Researcher: The target is a tail protein, or possibly one domain of it, from an unclassified Caudoviricetes phage.

Its sequence is: MTFSDIVDNVNAAATTVGLPALFGDTATQNVYSNQVTGMYFAFDVSSAFNPLSGVSVLQPSYTVTVRCLDTSYYLRDAALEIDCLIRTDLALQRFVTIFACRLNVTRVNIVKVQNEYNSIKSGWQATFEIASETL

The starting design is a 91-residue minibinder: QNLGRNYNFDMSDKPSEAAIKRYKKAGLMDEIIETANKLKSPVLKRRLAKVVNLIMQLEVADTGDSDGELDPESKDTIRTVLEELLAEDAQ

Here is the predicted structure of the unmutated complex.
Amino acid sequence: MTFSDIVDNVNAAATTVGLPALFGDTATQNVYSNQVTGMYFAFDVSSAFNPLSGVSVLQPSYTVTVRCLDTSYYLRDAALEIDCLIRTDLALQRFVTIFACRLNVTRVNIVKVQNEYNSIKSGWQATFEIASETL
Amino acid sequence: QNLGRNYNFDMSDKPSEAAIKRYKKAGLMDEIIETANKLKSPVLKRRLAKVVNLIMQLEVADTGDSDGELDPESKDTIRTVLEELLAEDAQ
């Protein structure tokens, strides 16, 4: 399983949900937050393996962080913010389900994110631990 | 980050009895078992079990541990997963 395989599966899951998925680190995601209108996914991929002693280097694993985001109304309109969180939660849950059926996901952590990228996006973040498939 | 509730899901954890009951009520447990029996790949059989467990855990985290009716969007998501696994198994 390669970095390219992970990116392809993120894009495939996002396509199934019907939303764009934009790859990048935090700085790149901040740029996206100023360009995108509507609900979208932002994601990054990192290695979960540390090549130092005590960690297997024969079976690399990956950490994938995916955020489903939309326009924030944090501190401006509680009803619209709740609506944003409900819609992004639903979309992220669909993403998680589809993504986990295509890769060997061992753990998922989901947290709310509000006031992201200098107060203009809110939603939910899923962090996936992905292991290489054996057999 | 503006953290709220933190949901941690380990794919080895057991699904709740209430979630199992809701899926049985909807007829989805029969569909899941039928799909598991149709799958030829042992890897995909294990992945099916993990994904269903994850979906049940997500539901409990969002709606609470109740035996209320499963909404149509949740049913559609499960059926999409079943279809995707069968299609992958056929390749």
């Amino acid at each position: 399983m390669t970095f390219s395989d992970i990116v392809d599966n993120v894009n495939a899951a996002a396509t199934t949900v019907g939303l764009p998925a934009l790859f990048g680190d935090t700085a790149t995601q901040n740029v996206y937050s100023n360009q995108v209108t509507g609900m979208y996914f932002a994601f990054d991929v990192s290695s979960a393996f540390n090549p130092l002693s005590g960690v297997s280097v024969l079976q690399p694993s990956y950490t994938v962080t995916v955020r489903c985001l939309d326009t924030s109304y944090y501190l401006r309109d509680a009803a619209l913010e709740i609506d944003c969180l409900i819609r992004t939660d639903l979309a992220l849950q669909r993403f998680v389900t589809i993504f986990a059926c295509r890769l060997n996901v061992t753990r998922v952590n989901i947290v709310k994110v509000q006031n992201e990228y200098n107060s203009i996006k809110s939603g939910w973040q899923a962090t996936f631990e992905i292991a290489s498939e054996t057999l | 980050q503006n953290l709220g509730r933190n949901y941690n899901f380990d794919m080895s954890d057991k699904p709740s009895e209430a979630a199992i009951k809701r899926y049985k009520k909807a007829g989805l447990m029969d569909e899941i078992i039928e799909t598991a029996n149709k799958l030829k790949s042992p890897v995909l059989k294990r992945r099916l079990a993990k994904v269903v467990n994850l979906i049940m855990q997500l539901e409990v985290a969002d709606t609470g541990d109740s035996d209320g009716e499963l909404d149509p969007e949740s049913k559609d998501t499960i059926r999409t997963v079943l279809e995707e696994l069968l299609a992958e198994d056929a390749q």

Where does it sit?

Modeller: It covers a target helix, roughly Ile82 to Arg102, and the neighbouring strand, Thr106 to Lys112. A short binder strand pairs with that strand, while the binder's third and fourth helices lie against the helix. None of these binders has been made or assayed, so structures and binding effects alike are predictions. Each variant is compared with the parent, the best design so far.

Researcher: In the binder's third helix, Arg47 hydrogen-bonds to the target backbone at Cys101 and Arg102 and forms a salt bridge with target Glu133. What does Arg47Val do?

Modeller: It is predicted to impair binding. No reliable bound arrangement emerges, plausibly because valine is short and its side chain can make neither interaction.

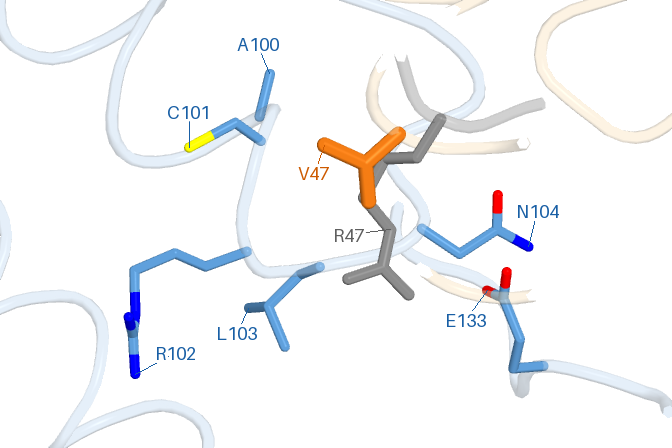
Arg47Val overlaid on the parent's pose, with the old side chain gray, the new one orange, and target Ala100 to Asn104 and Glu133 blue. Only one of the repeated predictions is pictured each time, with dashes for its possible hydrogen bonds; the text goes by what most predictions agree on, which may be fewer bonds.

Researcher: And Leu3Val/Val81Tyr? Binder Leu3, in a loop, grazes target Val111 and Lys112, while Val81, in the fourth helix, rests on target Thr97.

Modeller: The pair is predicted to impair binding, and the binder's placement becomes uncertain. Tyrosine may crowd the target helix, but the two effects cannot be separated.

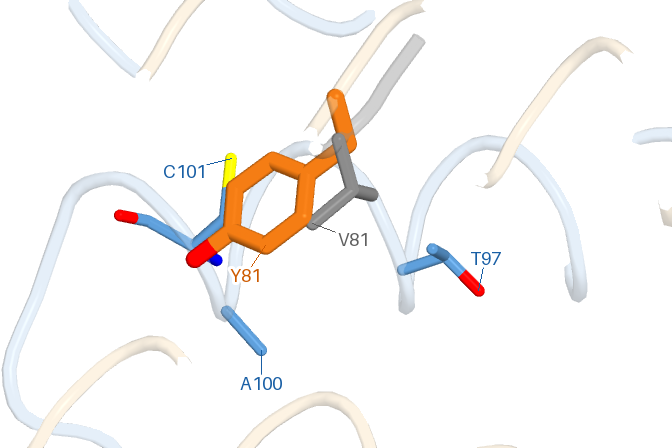
Val81Tyr overlaid on the parent's pose, beside target Thr97, Ala100 and Cys101.

Researcher: Phe9, on the binder strand, touches target Val108 and Ile110, and Leu54, in the third helix, touches target Val96 and Val108. What about Phe9Val/Leu54Ser?

Modeller: Impaired binding is predicted, with no dependable docking. Both side chains shrink, probably uncovering this hydrophobic patch, though either could be responsible.

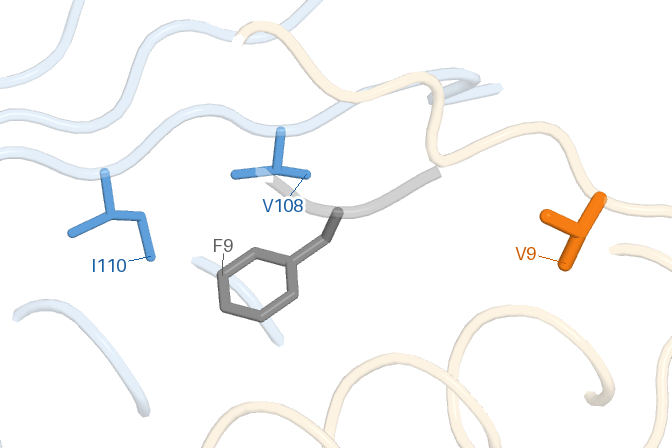
Phe9Val overlaid on the parent's pose, beside target Val108 and Ile110.

Researcher: Tyr7, also on the binder strand, pairs its backbone with target Ile110 and lies against that residue and Trp124. How does Tyr7Arg fare?

Modeller: It is predicted to improve binding greatly, and becomes the parent. Arginine keeps those contacts and adds a salt bridge to target Asp89. Its long hydrocarbon stem seems to stand in for the ring while its charged tip reaches the helix.

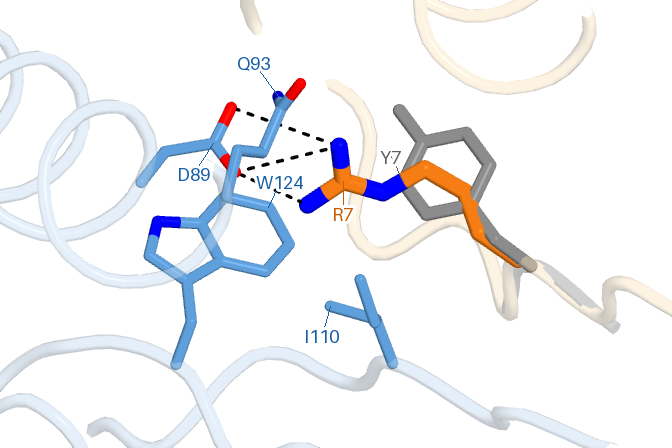
Tyr7Arg with target Asp89, Gln93, Ile110 and Trp124.

Researcher: Arg7Gln/Arg47Thr replaces the arginines paired with target Asp89 and Glu133. What follows?

Modeller: Binding is predicted to be severely impaired, and the binder cannot be placed with confidence. Neither neutral replacement can form a salt bridge, a likely cause, although each one's share is unknown.

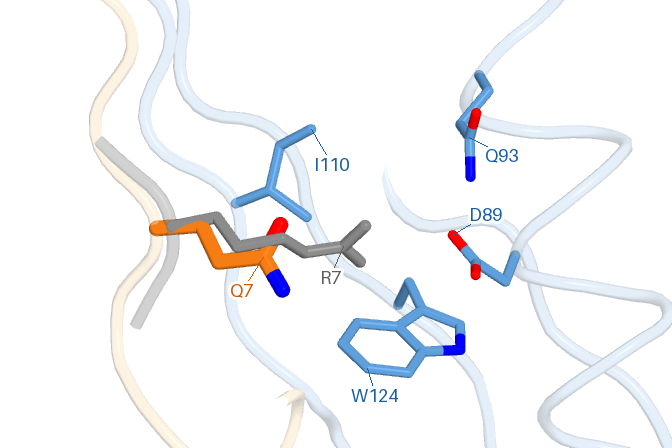
Arg7Gln with target Asp89, Gln93, Ile110 and Trp124.

Researcher: Besides its polar contacts, binder Arg47 leans on target Cys101 and Leu103. What about Arg47Leu?

Modeller: That is predicted to impair binding sharply, again without a trustworthy bound structure. Hydrophobic bulk apparently cannot replace arginine's hydrogen bonds and charge.

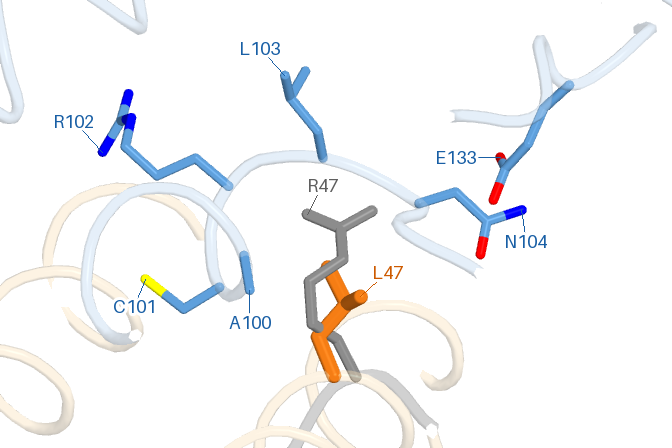
Arg47Leu with target Ala100 to Asn104 and Glu133.

Researcher: Asp10, on the binder strand, forms a salt bridge with target Arg107. What happens with Asp10Lys?

Modeller: The prediction is strongly impaired binding. Lysine lies against Arg107, bringing two positive charges together, so attraction probably turns into repulsion.

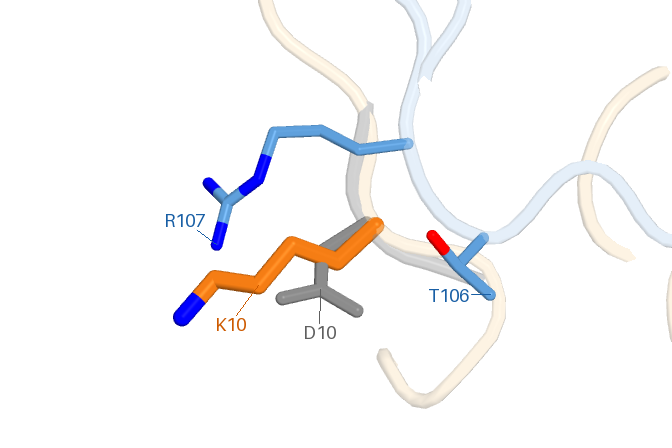
Asp10Lys with target Thr106 and Arg107.

Researcher: And Arg47Asn, where the arginine links the end of the target helix to target Glu133?

Modeller: It is predicted to impair binding. Asparagine still touches target Cys101 and hydrogen-bonds to its backbone, but loses Arg102, Leu103 and Glu133. It seems too short, and lacks the charge, to do arginine's whole job.

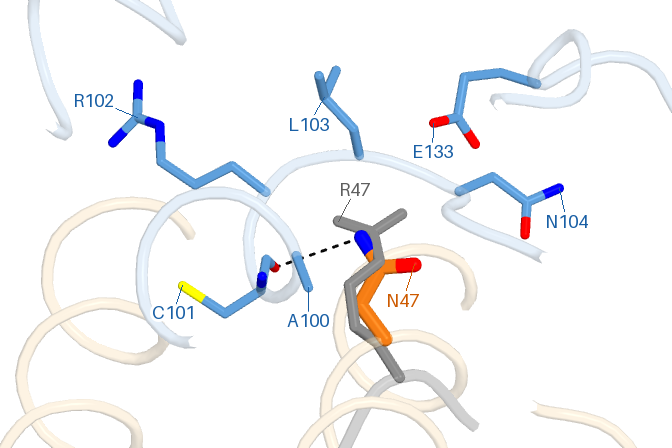
Arg47Asn with target Ala100 to Asn104 and Glu133.

Researcher: Met11, in the loop after the binder strand, touches target Thr106 and shares a backbone hydrogen bond with it. What does Met11Leu do?

Modeller: This mutation is predicted to improve binding and is carried forward. Leucine keeps both contacts and adds target Val105 and Arg107, while binder Leu54 meets target Val108. The branched side chain may fit the start of the target strand more snugly.

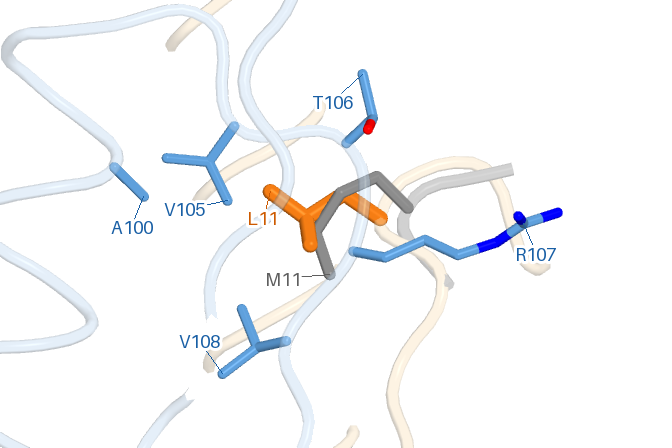
Met11Leu with target Ala100 and Val105 to Val108.

Researcher: Asp62, in the third helix, hydrogen-bonds to target Gln93 and sits near the like charge of target Asp89. What about Asp62Arg?

Modeller: It is predicted to impair binding. Arginine keeps the hydrogen bond and lies along target Asp89, Leu90 and Gln93, which looks favorable locally. However, binder Leu11, Lys50 and Leu54 lose contacts in and beside the target strand, which may outweigh that.

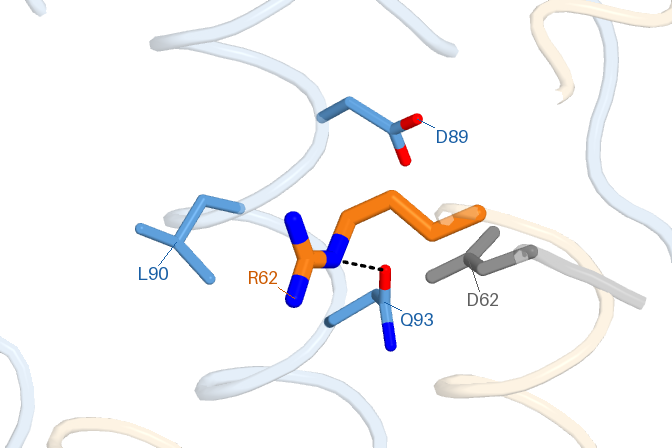
Asp62Arg with target Asp89, Leu90 and Gln93.

Researcher: Asp62Arg/Pro72Ala combines that mutation with one in the fourth helix, where Pro72 has no lasting target contact. How does it compare?

Modeller: Here too, impaired binding is predicted. Arg62 touches target Leu90 and hydrogen-bonds to Gln93, while Ala72 stays off the interface. Binder Leu54 again leaves target Val108, but the contacts offer no firm explanation.

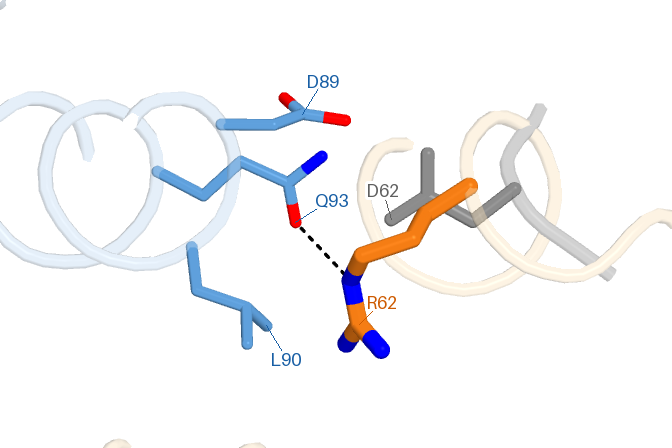
Asp62Arg in the double variant, with target Asp89, Leu90 and Gln93.

Researcher: Ile55, in the third helix, presses on target Thr97. What does Ile55Ala give?

Modeller: Binding is predicted to improve, making this the parent. Alanine only brushes Thr97, but binder Asp76 gains a salt bridge and Thr77 a hydrogen bond with target Arg94, and binder Phe9 gains contact with target Ile110. A smaller side chain may let the neighbouring helix settle against the target.

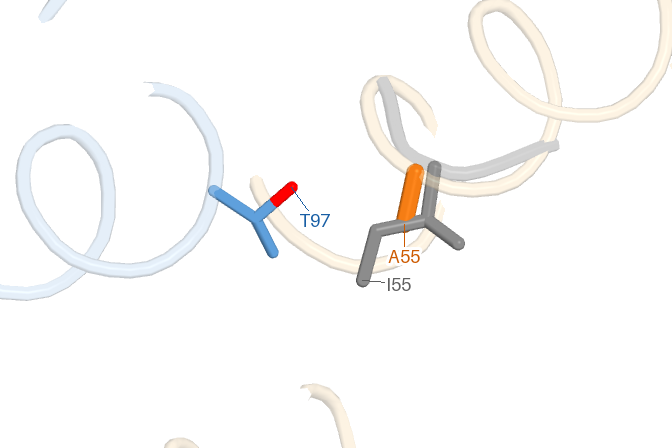
Ile55Ala with target Thr97.

Researcher: One turn along, binder Leu58 touches target Gln93. What about Leu58Val?

Modeller: It is predicted to impair binding severely. Valine still reaches Gln93, but binder Leu11 loses packing against target Thr106 and Arg107, and Arg47 loses its hydrogen bond to target Arg102. A shorter, beta-branched residue may shift the helix, though the contacts hardly explain so large an effect.

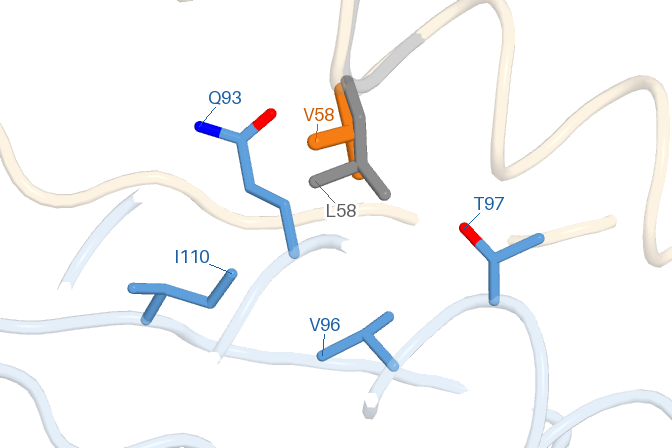
Leu58Val with target Gln93, Val96, Thr97 and Ile110.

Researcher: And Asp62Arg/Glu88Met? Binder Asp62 still sits by target Asp89 and Gln93, and Glu88, in the fourth helix, skims target Cys101.

Modeller: Together they are predicted to improve binding, and both enter the parent. Arg62 lies along target Asp89, Leu90 and Gln93, keeping the hydrogen bond, and Met88 rests on target Arg102. Binder Leu44 and Leu58 gain contacts with target Leu135 and Val96 respectively, while a few others lapse. Asp62Arg is unfavorable alone in the earlier parent, so the difference could lie with Met88, the Ala55 background or the combination.

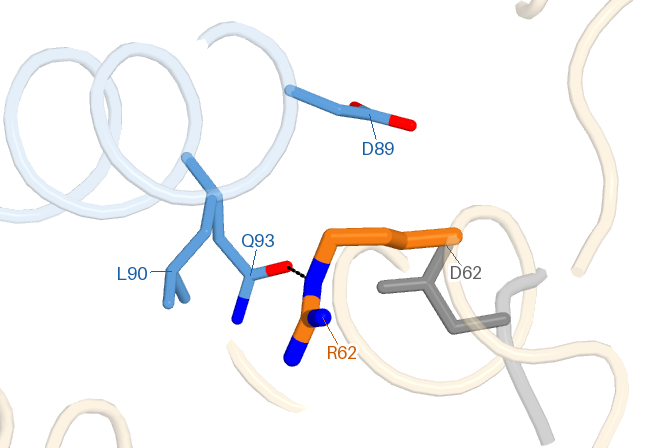
Asp62Arg, from Asp62Arg/Glu88Met, with target Asp89, Leu90 and Gln93.

Researcher: With binder Met88 against target Arg102, what does Met88Ile do?

Modeller: Predicted binding is about the same, so methionine stays. Isoleucine only grazes target Cys101, Arg102 and Leu135, while binder Arg47 regains its hydrogen bond to the Arg102 backbone. Close packing at position 88 seems dispensable.

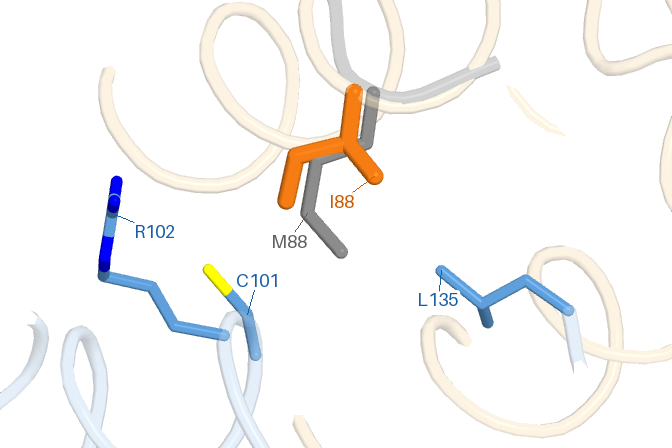
Met88Ile with target Cys101, Arg102 and Leu135.

Researcher: Asn8, on the binder strand, hydrogen-bonds to target Arg107 and Asn109. What about Asn8Leu?

Modeller: It leaves predicted binding essentially unchanged, and the parent keeps asparagine. Leucine rests against Asn109. The binder loses Asp10's salt bridge and Leu11's backbone hydrogen bond but gains hydrogen bonds through Arg47 and Lys50, so the changes may cancel.

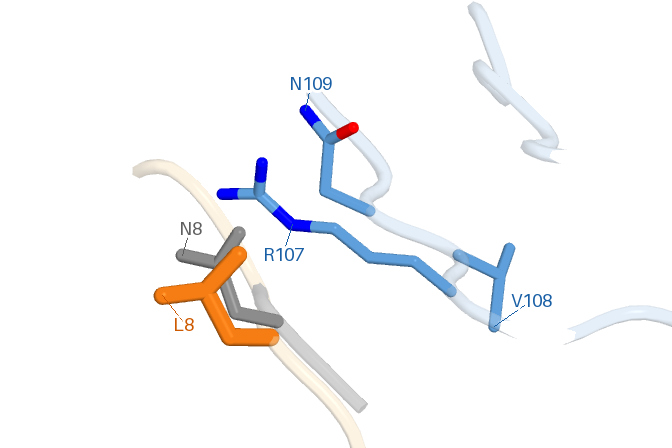
Asn8Leu with target Arg107, Val108 and Asn109.

Researcher: Which design is best overall?

Modeller: The one carrying Tyr7Arg/Met11Leu/Ile55Ala/Asp62Arg/Glu88Met. These mutations together are predicted to improve binding greatly over the start, with a confidently modelled interface.

Its sequence is: QNLGRNRNFDLSDKPSEAAIKRYKKAGLMDEIIETANKLKSPVLKRRLAKVVNLAMQLEVARTGDSDGELDPESKDTIRTVLEELLAMDAQ

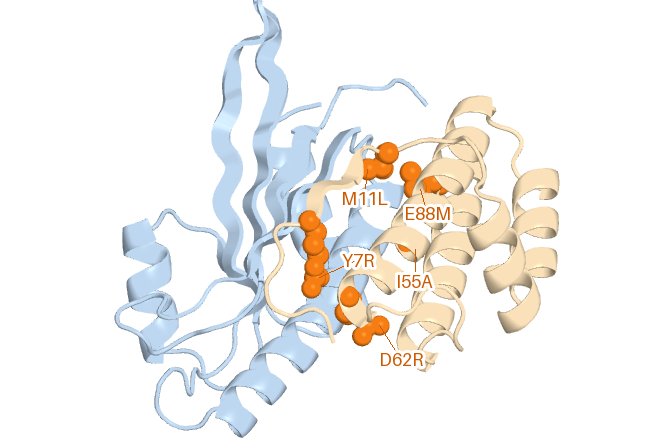
The final complex, with the target pale blue, the binder pale orange and side chains that differ from the start as orange spheres.

Researcher: What does this target want from a binder?

Modeller: The predictions favor a paired strand and two long, positive side chains: binder Arg7 reaching target Asp89, and binder Arg47 reaching target Glu133 and the backbone at the helix end. They favor leucine at binder positions 11 and 58, a small residue at 55, and aspartate over lysine at 10, facing target Arg107. Hydrophobic Phe9 and Leu54 and compact Val81 look worth keeping in the binder, though that evidence comes from double mutations. Arg62 is favored only alongside Ala55 and a hydrophobic residue at 88, while positions 8 and 88 allow some variation.

The predictions argue against shorter, neutral residues at 47, a positive charge at 10, valine at 58, and judging a mutation by its local contacts alone.